The target was Polymerase nucleotidyl transferase domain-containing protein, from Cyanobacteriota.

Target sequence: MMKNINEIRQVLSLQKQSLCENYQITEIGIFGSYARGEETEASDIDILVDYETAPTFIMLVELRDYLSQLFGLKVDIVTKNGLKPRIRDRVLSEAIYI

Starting antibody Fv, numbered sequentially along each chain: VH: QITLKESGPTLVKPTQTLTLTCTFSGFSLSSPSVAVSWIRQPPGKALEWLASILYNDRKYNNPSLKSRLTVTKDTSKNQVVLTMTNMDPVDTATYYCARMGTVSKDDPDSGIWGQGTLVTVSS VL: DIQMTQSPSSLSTSVGDRVTITCRASQDISDWLAWYQQKPGKAPKLLIYAADTLHSGVASRFSGSGSGTDFTFTISSLQPEDVATYFCQQLLSSSSTFGQGTKLEIK

The predicted pose of the binder on its target:
């Protein structure tokens, strides 16, 4: 089932504390096509995260898989520190934080 | 300085159970962001991930080997133990333990492996 | 399972030459890929993660590029100490997988 940005935000808001605790993150945001209102039925949900103590790659894989199952759509996870320089300013400016 | 070292038998007979111990220093499995993985490499072949155990005791096993693998930890001894049942000659490999990498660009402790131990499965 | 196909399987070239090794993933792994160097009798050493990010303390002649399914590892000017086998690893799944390796030798 396709969700709009407001449905995604609502679900993430309800689970924010649990997600931060379980996956060692301190911030969750939405960027990309969903944040710009340009999503299609084929669009991935792009999630931006930040941390104080870096999670393992396994933790991020689990988070991505959990969110993909939760939303029924492909989810990509990117960390703030992992943003490529060329796109960093654009992503940070468009991100909708939970 | 972070180090990991694998220990256990170097020769195992077919059908026997292999038990390998990873003893490490310079970090603790009780610390956030810490995971230890077991990886093997048959002679002349690709690396194969076997299992991982996280600081919060979450465990992951390679699905193709899932019923044969058990991974446990003893945080007080700085040890992780791999148990692999029903060994076969195709399981002959060098077995490594490694500290699992984090997403931090400046984590010099990411991706540190033990030197490995060759386990031969033969009659 | 995500399969990683690495090429070439072996490569022999001269000091100072540019070396290129490729990995192809069986499905889109975004940039969740690492490159390792393994010298005979030694454990793998992490060189590059996130497809193009040099690990701390790794020489600048090593680089990586790519996203999605096709990835390239490059040594800009081969040095004698670079003789090793090189592996890629996908990090998209908890059942992480590795390429079969490329053995690099000097003529």
């Amino acid at each position: 089932m396709m969700k709009n940005i407001n449905e995604i935000r609502q679900v993430l808001s309800l689970q924010k504390q649990s997600l931060c605790e379980n996956y060692q993150i301190t911030e969750i945001g939405i960027f990309g096509s969903y944040a710009r209102g340009e999503e299609t039925e084929a669009s991935d949900i792009d999630i931006l995260v930040d941390y104080e103590t870096a999670p393992t790659f396994i933790m991020l894989v689990e988070l991505r898989d959990y969110l993909s199952q939760l939303f029924g759509l492909k989810v990509d996870i990117v960390t703030k520190n992992g943003l490529k320089p060329r796109i960093r300013d654009r992503v940070l400016s468009e991100a909708i934080y939970i | 300085q972070i180090t990991l070292k694998e220990s256990g038998p170097t020769l195992v007979k077919p059908t026997q159970t292999l038990t390998l111990t990873c003893t490490f220093s310079g970090f603790s499995l009780s610390s956030p962001s810490v995971a230890v993985s077991w990886i093997r490499q048959p002679p002349g072949k690709a690396l194969e991930w076997l299992a991982s155990i996280l600081y919060n005791d979450r465990k992951y096993n390679n699905p193709s080997l899932k019923s044969r693998l058990t991974v446990t930890k003893d945080t007080s001894k700085n040890q992780v133990v791999l148990t692999m049942t029903n060994m076969d000659p195709v399981d002959t490999a060098t077995y490594y333990c490694a500290r699992m990498g984090t997403v931090s660009k400046d984590d010099p402790d990411s991706g540190i492996w033990g030197q490995g131990t060759l386990v031969t499965v033969s009659s | 399972d995500i399969q990683m196909t690495q090429s070439p399987s072996s490569l022999s070239t001269s000091v100072g030459d540019r070396v290129t090794i490729t990995c192809r993933a069986s499905q889109d792994i975004s940039d969740w890929l690492a490159w390792y160097q393994q010298k005979p009798g030694k454990a793998p050493k992490l060189l590059i993660y996130a497809a193009d990010t040099l690990h701390s303390g790794v020489a600048s002649r090593f680089s990586g590029s790519g996203s999605g399914t096709d990835f390239t590892f490059t040594i800009s000017s081969l040095q004698p100490e670079d003789v090793a086998t090189y592996f890629c690893q996908q990090l998209l799944s908890s059942s992480s997988t590795f390429g079969q390796g490329t053995k690099l030798e000097i003529k």

All structures and binding outcomes here were predicted by computation, not measured.

In the first round, heavy-chain G101R was predicted to impair binding when introduced into the starting design. Gly101, in CDR-H3, had formed a backbone-to-backbone hydrogen bond with target Phe57. The arginine variant could not be placed reliably on the target, so no new contacts were available to explain the loss. The starting design remained the incumbent.

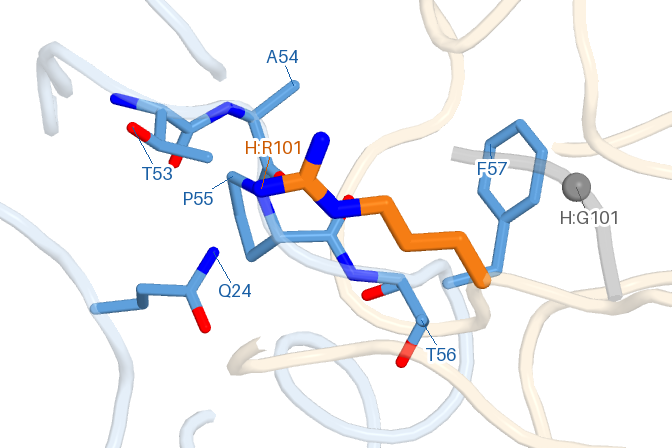
Heavy-chain G101R laid onto the earlier design's pose, with the old residue in gray, the new side chain in orange and target residues, including Thr56 and Phe57, in blue. These views use one predicted model apiece and draw its polar contacts as dashes; the description keeps to bonds found in a majority of the models.

Round two's variant, heavy-chain S33N + light-chain L92Y, was expected to bind far more tightly and became the incumbent. In CDR-H1, Asn33 gave up serine's hydrogen bonds to target Gln24 and the Ala54 backbone, resting against target Thr53 instead. In CDR-L3, Tyr92 kept leucine's backbone hydrogen bond and packing with target Arg64. An aromatic ring can suit an arginine neighbour, but this round could not divide the credit between the substitutions.

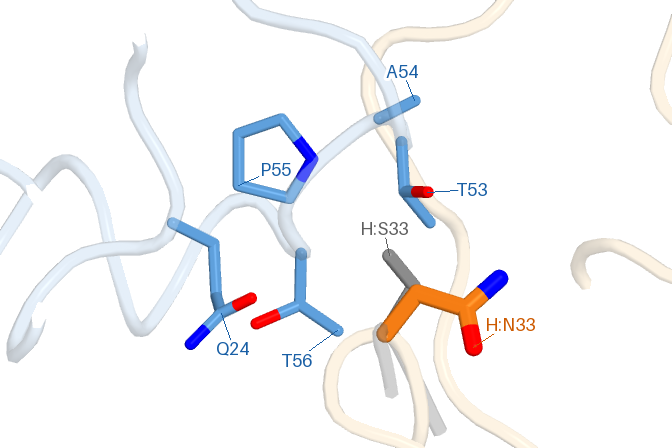
Heavy-chain S33N beside target Gln24, Thr53 and Ala54.

With light-chain Y92K in round three, the binder was predicted to associate far less readily than the incumbent. Lys92 retained the contacts with target Arg64 and added a salt bridge to target Asp76, but it brought a positive charge close to that arginine. Light-chain Trp32 also lost its packing against target Phe57. Repulsion and lost packing probably outweighed the new bridge, and Tyr92 stayed.

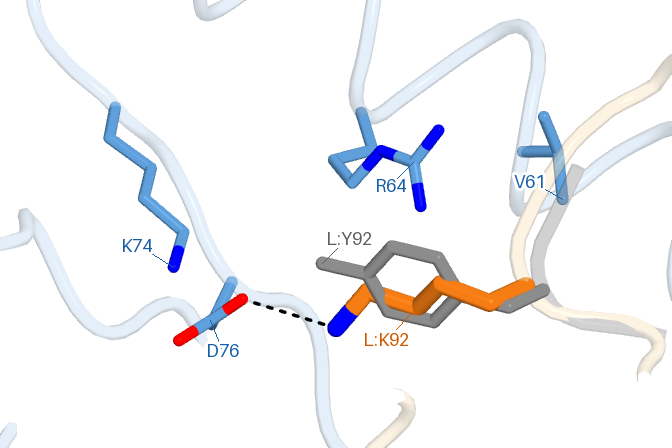
Light-chain Y92K with target Val61, Arg64, Lys74 and Asp76.

The light-chain Y49F substitution in round four helped predicted binding and was carried forward. This framework position lay against target Phe57 with either ring, while light-chain Ser94 gained a contact with target Ile58. Removing the hydroxyl may have made the side chain a better match for its nonpolar neighbour.

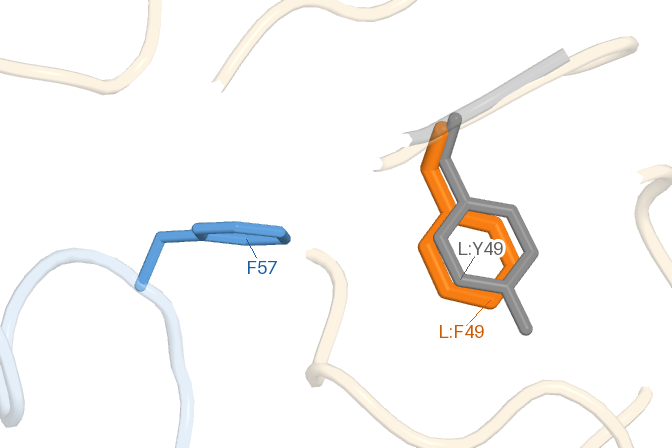
Light-chain Y49F next to target Phe57.

When heavy-chain L54K was modelled in round five, the stability of the complex was essentially unaffected. In CDR-H2, Lys54 preserved leucine's contact with target Ile58 and reached target Glu62 to form a salt bridge. Other contacts appeared elsewhere, but heavy-chain Tyr55 no longer rested on target Met59. Gains and losses may have cancelled, and Leu54 was retained.

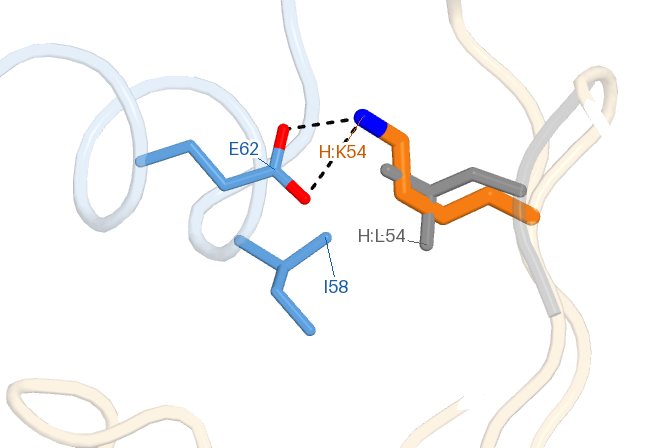
Heavy-chain L54K with target Ile58 and Glu62.

Introduced in round six, light-chain W32Y impaired predicted binding and was dropped. Trp32 in CDR-L1 had spanned target Phe57, Leu60 and Val61. Tyrosine hydrogen-bonded to the backbone of target Ile77 but no longer reached Leu60, which heavy-chain Val103 now contacted. The broader indole ring seemed to cover this hydrophobic patch better.

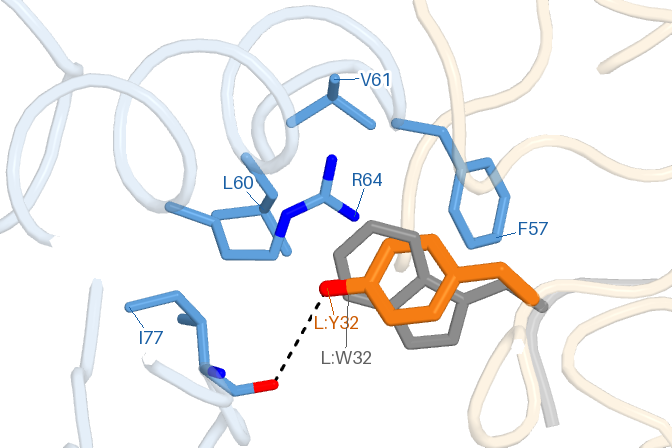
Light-chain W32Y among target Phe57, Leu60, Val61 and Ile77.

Round seven's heavy-chain T102G + light-chain Y92G variant was expected to bind more weakly than the incumbent and was set aside. Thr102 in CDR-H3 had fitted against target Ala54, Pro55 and Thr56, which glycine only grazed. Gly92 kept the backbone hydrogen bond to target Arg64 but had no ring to lay against it. Heavy-chain Val103 also lost packing with target Tyr51 and Pro55. New contacts with target Gln24 and Thr53 apparently did not compensate, though neither substitution could be blamed alone.

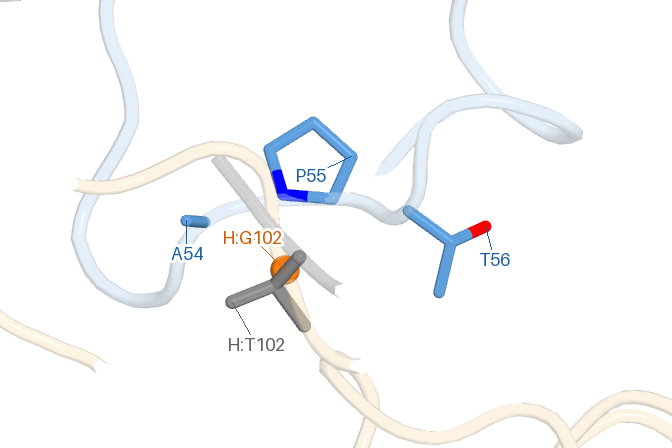
Heavy-chain T102G alongside target Ala54, Pro55 and Thr56.

In round eight, the light-chain A50Q variant was predicted to associate about as readily as the incumbent. Ala50 in CDR-L2 had made only marginal contact with target Phe57 and Lys84. Glutamine leaned on the former and hydrogen-bonded through its backbone to the latter. The added contacts brought no evident benefit, so alanine stayed.

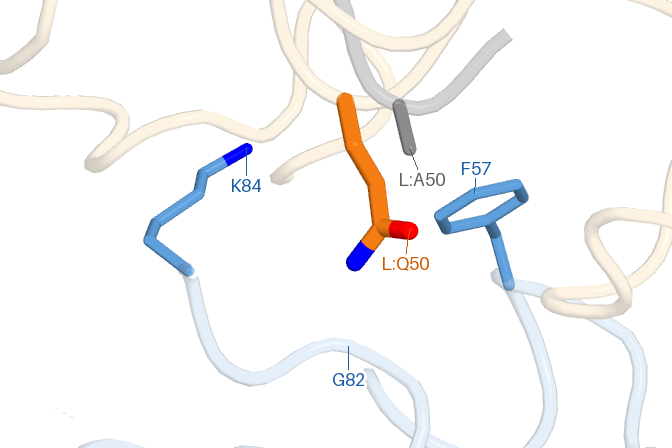
Light-chain A50Q near target Phe57, Gly82 and Lys84.

Heavy-chain S104W, in round nine, hurt predicted binding and was not kept. Ser104 in CDR-H3 had scarcely reached target Ala54, whereas tryptophan settled against target Leu60 and Thr79. Meanwhile, heavy-chain Thr102 lost its packing with target Pro55 and Thr56, as did heavy-chain Val103 with target Tyr51. Accommodating the bulky ring probably disturbed the fit of its neighbours.

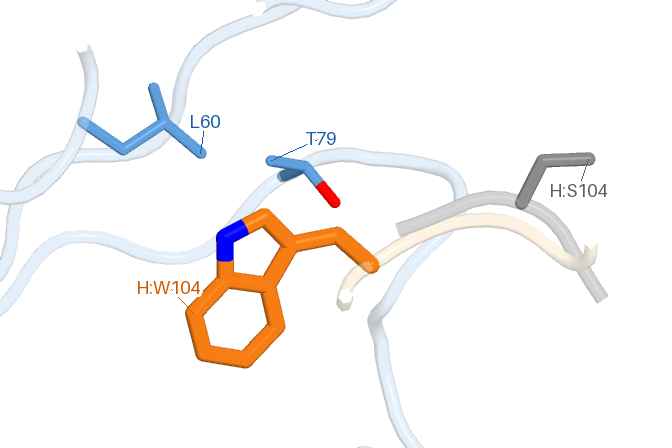
Heavy-chain S104W with target Leu60 and Thr79, the old binder laid onto the new pose.

When light-chain W32Y + F49Y was modelled in round ten, the complex was strongly destabilized, and the incumbent stood. Tyr32 again bonded to the backbone of target Ile77, but now retained none of tryptophan's packing with target Phe57, Leu60 and Val61. Tyr49 still met Phe57, while light-chain Ser94 lost target Ile58. This agreed with rounds four and six, where each tyrosine had separately been the less favored residue.

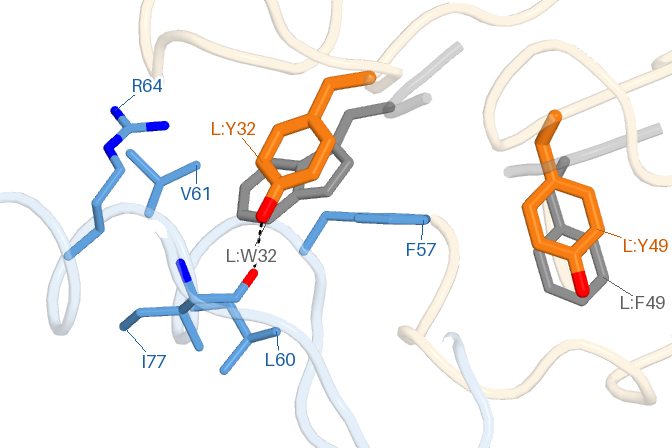
Light-chain W32Y + F49Y around target Phe57, Leu60, Val61 and Ile77.

On its introduction in round eleven, heavy-chain G101I improved predicted binding and joined the incumbent. In the preceding design, Gly101 had only brushed target Thr56 and Phe57. Isoleucine both packed against Phe57 and formed a backbone-to-backbone hydrogen bond with it. The position therefore had room for a side chain, and added hydrophobic contact was a plausible source of the gain.

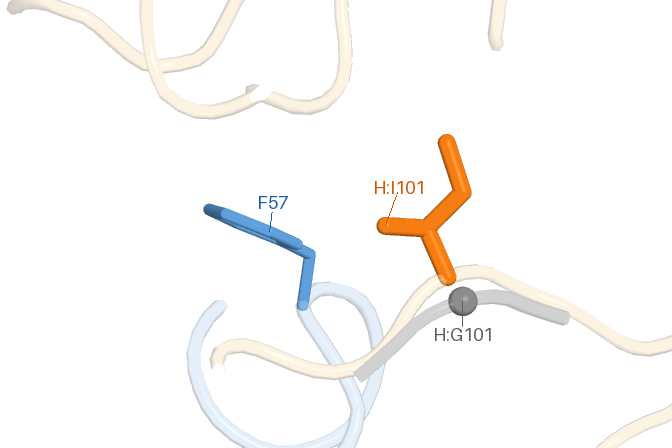
Heavy-chain G101I beside target Phe57.

The heavy-chain Y55E + I101R variant of round twelve was expected to bind more weakly and was discarded. In CDR-H2, Tyr55 had rested on target Met59, whereas glutamate found no lasting partner. Arg101 kept both the backbone bond and the packing with target Phe57, but light-chain Trp32 lost contact with target Ile77. Removing the tyrosine ring, placing a charge beside Phe57, or both could have been responsible.

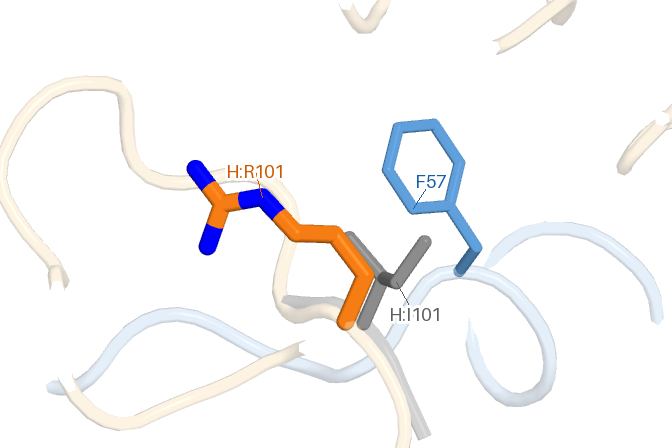
Heavy-chain I101R beside target Phe57.

With heavy-chain N33Y + A35S in round thirteen, the binder was predicted to associate about as readily as the incumbent. Tyr33 lay against target Gln24 in place of Thr53. Position 35, also in CDR-H1, stayed at the fringe of the interface near target Thr56. Exchanging one contact for another seemed to matter little, and neither substitution was kept.

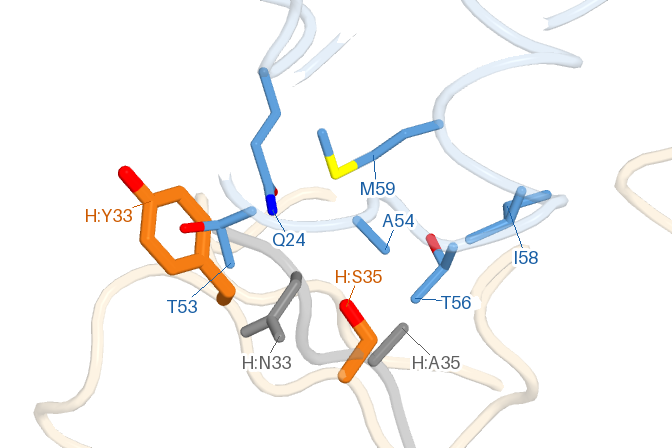
Heavy-chain N33Y + A35S with target Gln24, Thr53, Thr56 and Ile58.

In round fourteen, heavy-chain N33G + R58E was roughly neutral for predicted binding, leaving the incumbent in place. Gly33 traded packing against target Thr53 for backbone hydrogen bonds to target Gln24 and Thr56. In CDR-H2, Glu58 replaced a salt bridge to target Glu62 with a close pairing of negative charges. Either the effects offset each other or the bridge contributed little; the contacts did not settle which.

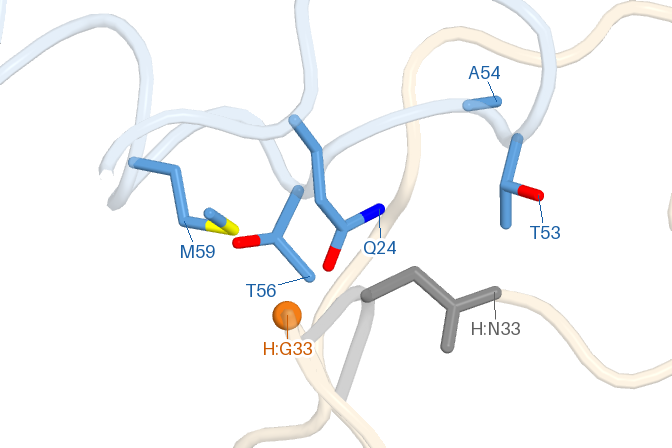
Heavy-chain N33G near target Gln24, Thr53 and Thr56.

When heavy-chain K105L + light-chain D52E was modelled in round fifteen, the complex was about as stable as before, and the pair was not adopted. In CDR-H3, Leu105 lay against target Asn81, whose backbone had accepted a hydrogen bond from lysine. In CDR-L2, Glu52 preserved aspartate's salt bridge to target Lys84 and added packing. Both positions kept their partners, which may explain the tolerance.

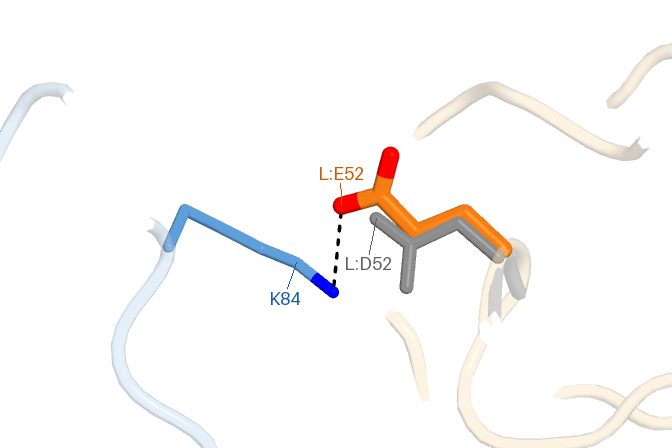
Light-chain D52E next to target Lys84.

The best design overall was the incumbent from round eleven, carrying heavy-chain S33N + G101I and light-chain Y49F + L92Y. It was predicted to bind far better than the starting design, with a confidently modelled interface.

Final sequence: VH: QITLKESGPTLVKPTQTLTLTCTFSGFSLSSPNVAVSWIRQPPGKALEWLASILYNDRKYNNPSLKSRLTVTKDTSKNQVVLTMTNMDPVDTATYYCARMITVSKDDPDSGIWGQGTLVTVSS VL: DIQMTQSPSSLSTSVGDRVTITCRASQDISDWLAWYQQKPGKAPKLLIFAADTLHSGVASRFSGSGSGTDFTFTISSLQPEDVATYFCQQLYSSSSTFGQGTKLEIK

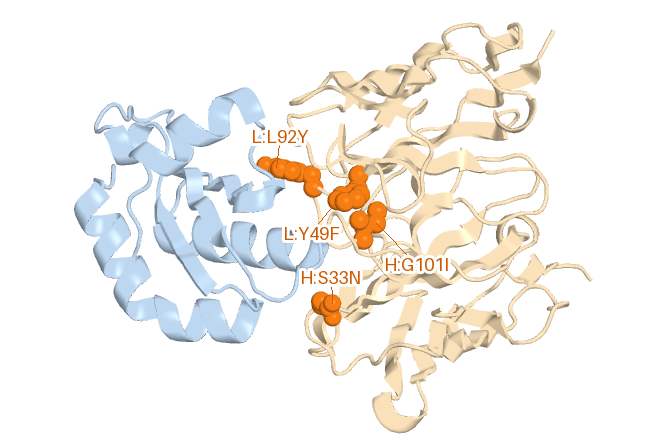
The whole final complex, with the target in pale blue, the binder in pale orange and the side chains that differ from the start as orange spheres.

Overall, the predictions favored a nonpolar surround for target Phe57, supplied by heavy-chain Ile101 and Val103 and light-chain Trp32, Phe49 and Leu91. Single substitutions supported isoleucine over glycine at heavy-chain 101, tryptophan over tyrosine at light-chain 32, and phenylalanine over tyrosine at light-chain 49. The favored design also held heavy-chain Thr102 and Val103 against the target loop around Pro55, and placed aromatic rings at light-chain 92 and heavy-chain 55, facing target Arg64 and Met59 respectively. Acidic light-chain residues 31 and 52 paired with target Lys84, although the need for those charges was not tested.

Heavy-chain positions 33, 35, 54, 58 and 105 and light-chain positions 50 and 52 tolerated the alternatives tried, mostly in pairs. The predictions disfavored lysine beside target Arg64, tryptophan at heavy-chain 104, both variants with arginine at heavy-chain 101, and stripping heavy-chain 102 and light-chain 92 to glycine together. Where established packing was lost, an extra hydrogen bond or salt bridge did not improve predicted binding.